The target was the twitching motility protein PilI from Propionivibrio, possibly a single domain of it, with the sequence: MGQRGSLSQFQTYLANRLAGAGSQPAAGLLGVLSGEERWLLPLQDSGEVVPPPPLTAVPLTRPWFAGIANIRGDLYAVTDFAAFCGKEATPRSGSARLLLVGPRQGNNCALLVGRMLGLRNIADLTPTDSETPPHAWVGQTFSDKEGCTWRMLDVRQLMADEGFMSVGS

The starting design was an 85-residue minibinder with the sequence: SEKEEELIEYLKVILELQKQIKKSGRIYNQQMLILFIRRLIYENAAEIAEFMENEEIAELLEEVMELMEELMERLAEAMEEAENQ

The site combined strands and loops of the target. The binder's first helix lay against target Val58, Pro59, Leu60 and Ile68, and the loop after it reached target Gly73, Asp74, Gly106 and Asn108. The second helix covered a largely hydrophobic surface that included target Phe65, Leu75, Ala77, Met165 and Val167. Every judgement of binding here, like every structure, came from prediction rather than measurement. Each trial was made on the best design so far, called the baseline, and compared with it.

## Trial 1: position 44

Changing asparagine 44 to tryptophan, in the binder's second helix, gave a far poorer predicted binder. Asn44 had rested against target Leu60, whereas the variant could not be placed on the target with confidence. The large indole ring may not have fitted at this edge of the interface, although the cause remained uncertain without a reliable structure. Asn44 was retained.

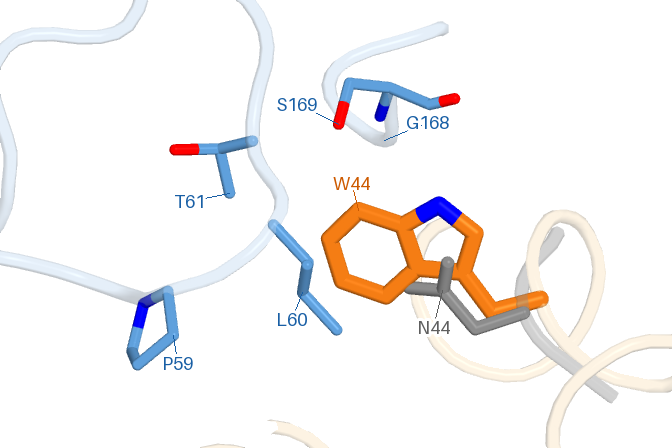
Asparagine 44 to tryptophan, with the old side chain in gray, the new one in orange, and target Pro59, Leu60, Thr61, Gly168 and Ser169 in blue. These views use one predicted model apiece and draw its polar contacts as dashes; only those that persist from model to model count as bonds in the text.

## Trial 2: position 85

The substitution of glutamine 85 to asparagine, at the binder's C-terminus, left the ranking about the same. Neither residue made lasting contact with the target, so shortening the amide side chain presumably had little to affect. The baseline was unchanged.

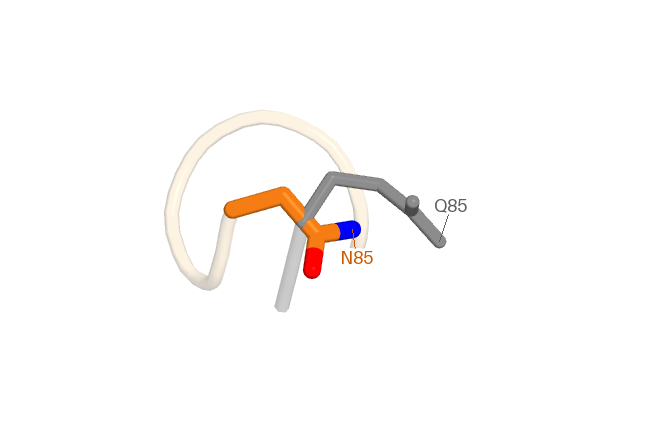
Glutamine 85 to asparagine, with no target residue near enough to be drawn.

## Trial 3: position 28

With tyrosine 28 changed to leucine, in the loop between the first two helices, the design scored roughly level with the baseline. Tyr28 had leaned on target Gly106, which Leu28 only grazed. The aromatic ring therefore seemed to contribute little, but leucine offered no advantage and was not kept.

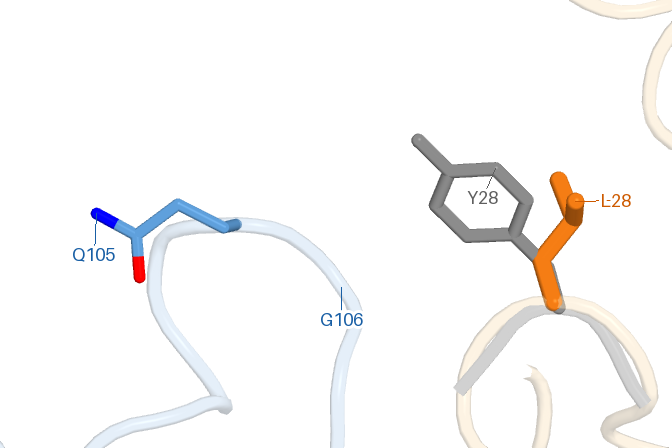
Tyrosine 28 to leucine, beside target Gln105 and Gly106.

## Trial 4: position 33

Changing leucine 33 to isoleucine, in the second helix, produced a design that ranked higher and became the baseline. Leu33 had contacted target Leu75, and Ile33 reached Ala77 as well. Elsewhere, binder Leu17 and Ile21 settled against target Leu75, and binder Arg26 against target Gly73. In exchange, binder Asn29 lost its backbone hydrogen bond with target Asn108, and binder Met32 parted from target Met159 and Met165.

Isoleucine has the same size as leucine but branches closer to the backbone. That shape may have suited the hydrophobic strand surface better, allowing the binder to seat itself more closely around target Leu75.

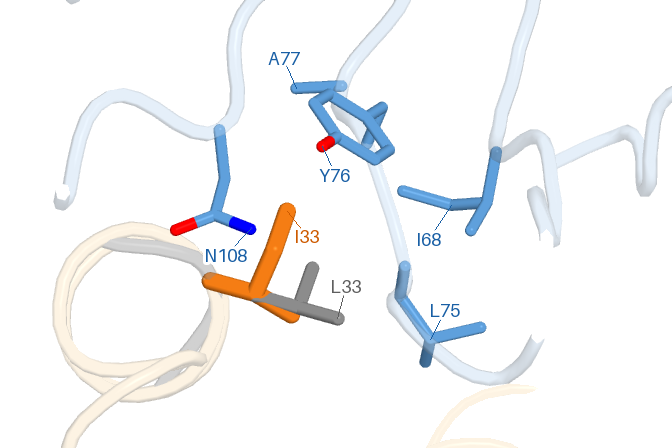
Leucine 33 to isoleucine, with the old binder laid onto the new pose, among target Ile68, Leu75, Tyr76, Ala77 and Asn108.

## Trial 5: position 6

The substitution of glutamate 6 to phenylalanine, in the first helix, scored far below the baseline and was discarded. Glu6 had lain against target Leu60, and Phe6 contacted both Leu60 and Pro59. Binder Met32 regained target Met159 and Met165, and binder Ile33 reached target Ile68. However, binder Leu17 lost target Leu75, and binder Arg26 no longer pressed against target Gly73.

The ring may have shifted the binder away from the seating gained in the previous trial, though the contacts did not account for so large a drop. Added hydrophobic contact was evidently no guarantee of a better prediction.

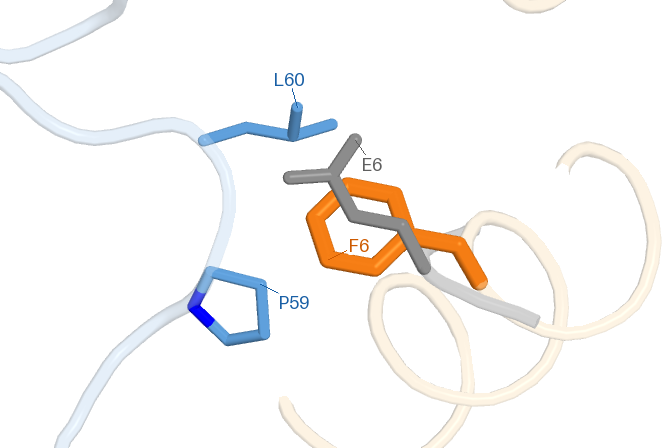
Glutamate 6 to phenylalanine, next to target Pro59 and Leu60.

## Trial 6: position 29

Changing asparagine 29 to serine, in the binder's loop, made no appreciable difference to the ranking. Asn29 had only brushed target Asn108 in this baseline, and Ser29 made similarly faint contact with target Asp74 and Asn108. Either small polar residue appeared acceptable, and Asn29 stayed.

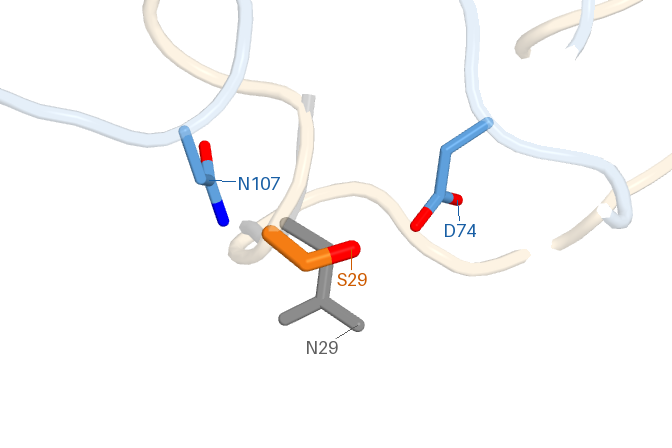
Asparagine 29 to serine, with target Asp74 and Asn107.

## Trial 7: position 20

The design ranked lower when glutamine 20 was changed to asparagine in the first helix. Gln20 had lightly touched target Asn70 and Leu75, while Asn20 kept only the marginal contact with Leu75. Being one methylene shorter, asparagine probably could not bring its amide within reach of target Asn70, although such faint contacts were limited evidence. Gln20 was kept.

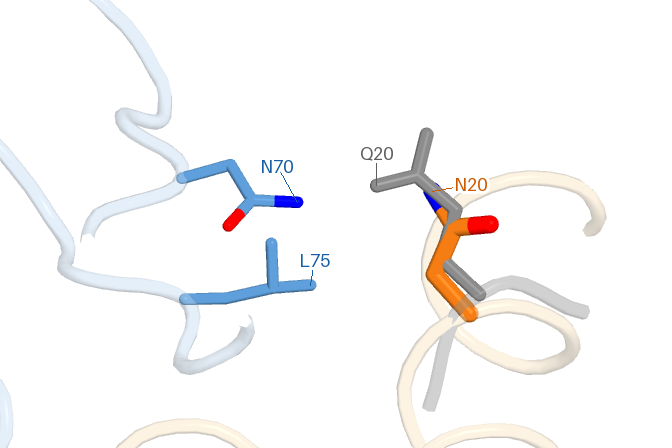
Glutamine 20 to asparagine, near target Asn70 and Leu75.

## Trial 8: position 26

Changing arginine 26 to glutamine, in the loop, yielded a poorer predicted binder. Arg26 had formed a salt bridge with target Asp74, and it had both rested on target Gly73 and hydrogen-bonded to its backbone. Gln26 retained only a glancing contact with Asp74. A shorter, neutral side chain cannot form that salt bridge, which suggested that arginine's charge and reach suited this acidic spot. Arg26 remained.

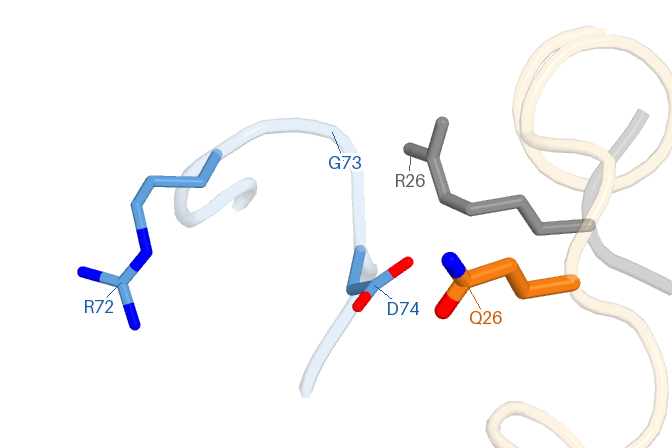
Arginine 26 to glutamine, alongside target Arg72, Gly73 and Asp74.

## Trial 9: position 69

In the third helix, the substitution of glutamate 69 to threonine scored about the same as the baseline. Neither side chain engaged the target consistently, which probably explained why removing the charge mattered so little. The substitution was not carried forward.

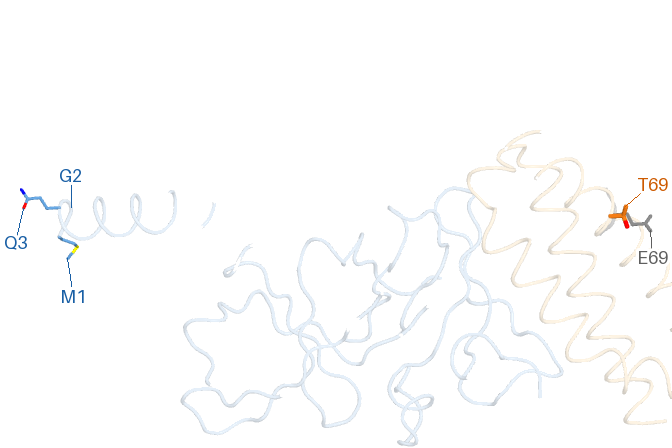
Glutamate 69 to threonine, with target Met1, Gly2 and Gln3.

## Trial 10: position 73

Changing glutamate 73 to alanine, one turn further along the third helix, left the design ranked on a par with the baseline. There was no persistent target contact before or after, consistent with this part of the helix lying outside the interface. Glu73 was retained.

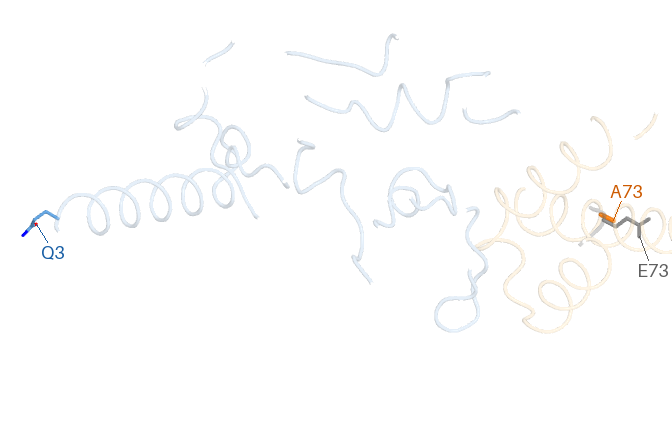
Glutamate 73 to alanine, with target Gln3.

## Trial 11: positions 10 and 30

Two substitutions, tyrosine 10 to phenylalanine in the first helix and glutamine 30 to asparagine in the loop, together scored above the baseline, and both were carried forward. Phe10 covered target Pro59 and Leu60 as Tyr10 had, so those contacts did not require the hydroxyl group. Gln30 had lain against target Asp74 and hydrogen-bonded to the backbone of Leu75, whereas Asn30 bonded to the backbones of both Gly73 and Leu75.

Binder Leu17 also gained target Thr56. Lost were the hydrogen bond from binder Arg26 to target Gly73, the salt bridge from binder Arg39 to target Glu162, and the hydrogen bond from binder Glu43 to target Ser166. The shorter amide may have matched the exposed target backbone better, but neither substitution was tested alone, so neither could be given the credit.

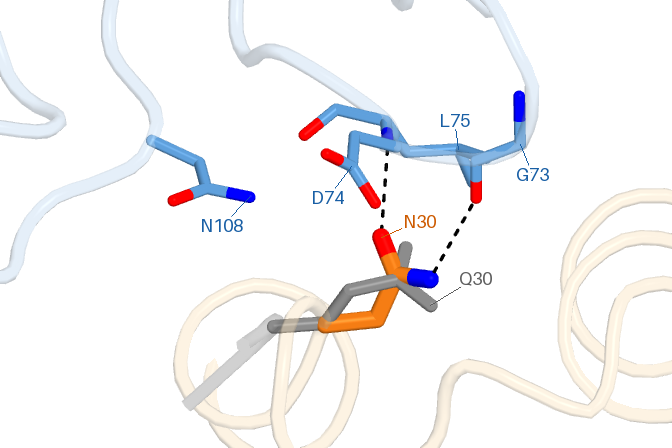
Glutamine 30 to asparagine, among target Gly73, Asp74, Leu75 and Asn108.

## Trial 12: position 17

With leucine 17 changed to glutamine in the first helix, the design ranked worse and was set aside. Leu17 had spanned target Thr56, Ile68 and Leu75, of which Gln17 held only Ile68. Target Gly73 also lost its close contact with binder Arg26 and its hydrogen bond with binder Asn30. New contacts, from binder Phe10 to target Val58 and from binder Met32 to target Asn107 and Asn108, did not compensate. A polar amide was probably a poor match for this mostly hydrophobic patch.

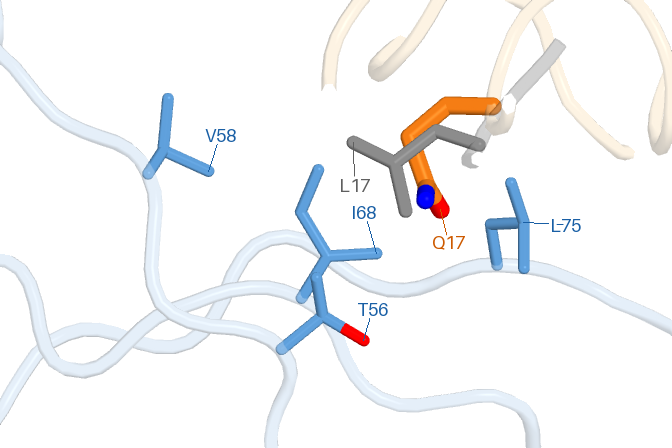
Leucine 17 to glutamine, with target Thr56, Val58, Ile68 and Leu75.

## Trial 13: position 36

Changing phenylalanine 36 to leucine, in the second helix, gave a better predicted binder, which became the baseline. Phe36 had pressed against target Phe65 and Val167, while Leu36 made only light contact with these and with target Ile68 and Ala77. Binder Arg39 gained a hydrogen bond to target Ser166. The smaller hydrophobic side chain may have let the helix settle more comfortably, benefiting its neighbours even as its own contacts loosened.

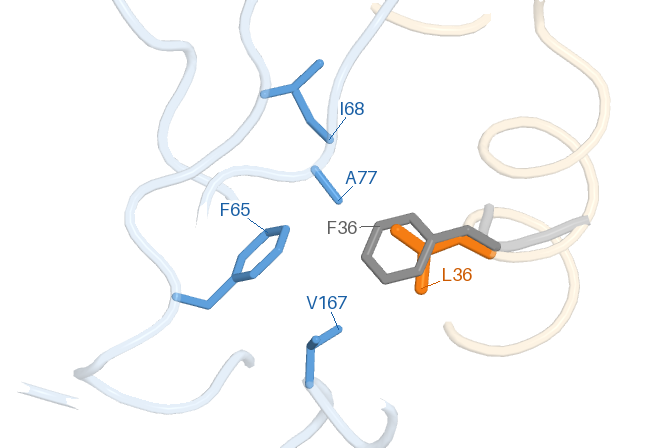
Phenylalanine 36 to leucine, among target Phe65, Ile68, Ala77 and Val167.

## Trial 14: positions 3 and 30

The combination of lysine 3 to isoleucine in the first helix and asparagine 30 to histidine in the loop ranked lower, and neither was adopted. Lys3 had skimmed target Leu60, whereas Ile3 had no regular partner. His30 lay against target Asp74 and Leu75 and kept the hydrogen bond to the Leu75 backbone, but not the one to Gly73.

Binder Arg26 traded its close fit against target Gly73 for a hydrogen bond to that backbone, and binder Met32 gained target Cys109 and Met165. Binder Leu17 lost target Thr56, and binder Gln20 lost a hydrogen bond that it made to target Asn70 in this baseline. The bulkier imidazole may have disturbed the polar network around the loop, but its effect could not be separated from that of Ile3.

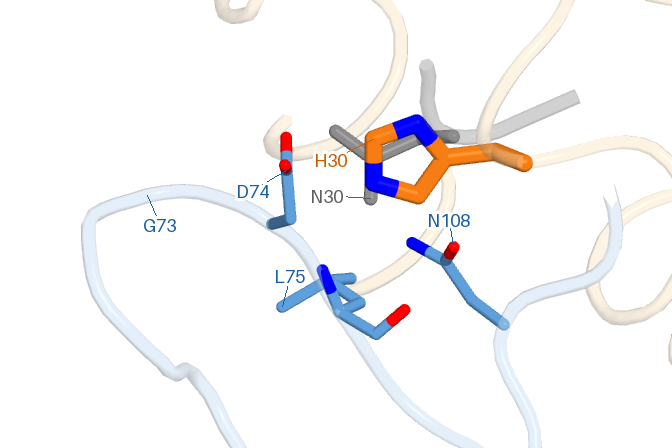
Asparagine 30 to histidine, beside target Gly73, Asp74, Leu75 and Asn108.

## Trial 15: position 36

The substitution of leucine 36 to tryptophan, in the second helix, scored below the baseline, so Leu36 stayed. In place of leucine's light contacts, Trp36 sat firmly against target Val58, Phe65, Ile68 and Val167. However, binder Arg39 lost its hydrogen bond to target Ser166, and binder Leu40 left target Thr61. Both aromatic residues tried here ranked worse than leucine and lacked that hydrogen bond, suggesting that a bulky ring held the following turn of the helix away from the target.

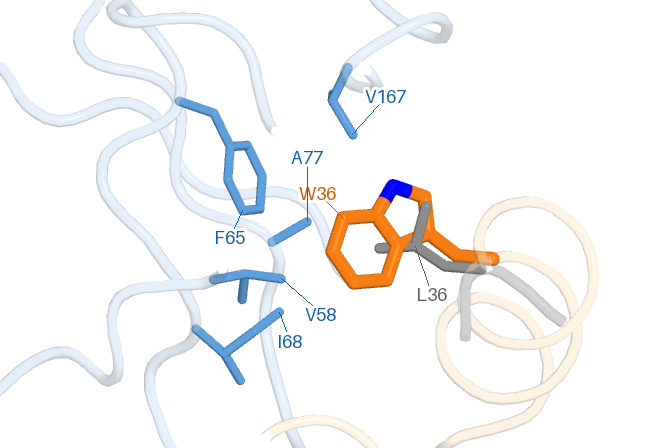
Leucine 36 to tryptophan, among target Val58, Phe65, Ile68, Ala77 and Val167.

## The final design and the preferences of the site

The best design was that of trial 13, which combined leucine 33 to isoleucine, tyrosine 10 to phenylalanine, glutamine 30 to asparagine and phenylalanine 36 to leucine. It ranked far higher than the starting design, and its interface was predicted with confidence.

Its sequence was: SEKEEELIEFLKVILELQKQIKKSGRIYNNQMIILLIRRLIYENAAEIAEFMENEEIAELLEEVMELMEELMERLAEAMEEAENQ

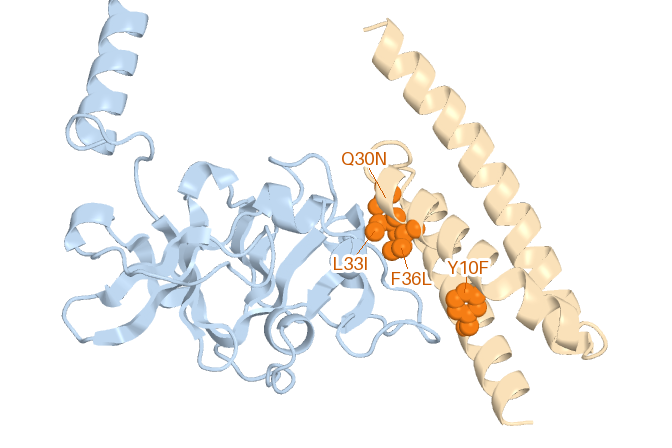
The whole final complex, with the target in pale blue, the binder in pale orange and the side chains that differ from the start as orange spheres.

The predictions favored a binder with moderately sized hydrophobic residues over the target's strands: Leu17 on target Ile68 and nearby Thr56, Ile21 on target Leu75, and Ile33 along target Leu75 to Ala77. Binder Phe10 and Val13 covered the target loop from Val58 to Leu60, binder Leu40 met target Thr61, and leucine was preferred at position 36. The favored polar residues had the length and charge to meet specific partners: binder Arg26 with target Asp74, Gln20 with target Asn70, Asn30 with the target backbone at Gly73 and Leu75, and Arg39 with target Ser166. Of all these, positions 13, 21, 39 and 40 were never varied, and positions 10 and 30 were never varied alone.

The predictions disfavored the bulky aromatic residues tried at binder positions 6, 36 and 44, a polar amide at 17, a shorter amide at 20 and the loss of arginine at 26. Overall, they favored side chains that fitted without displacing their neighbours over those that simply touched more of the target.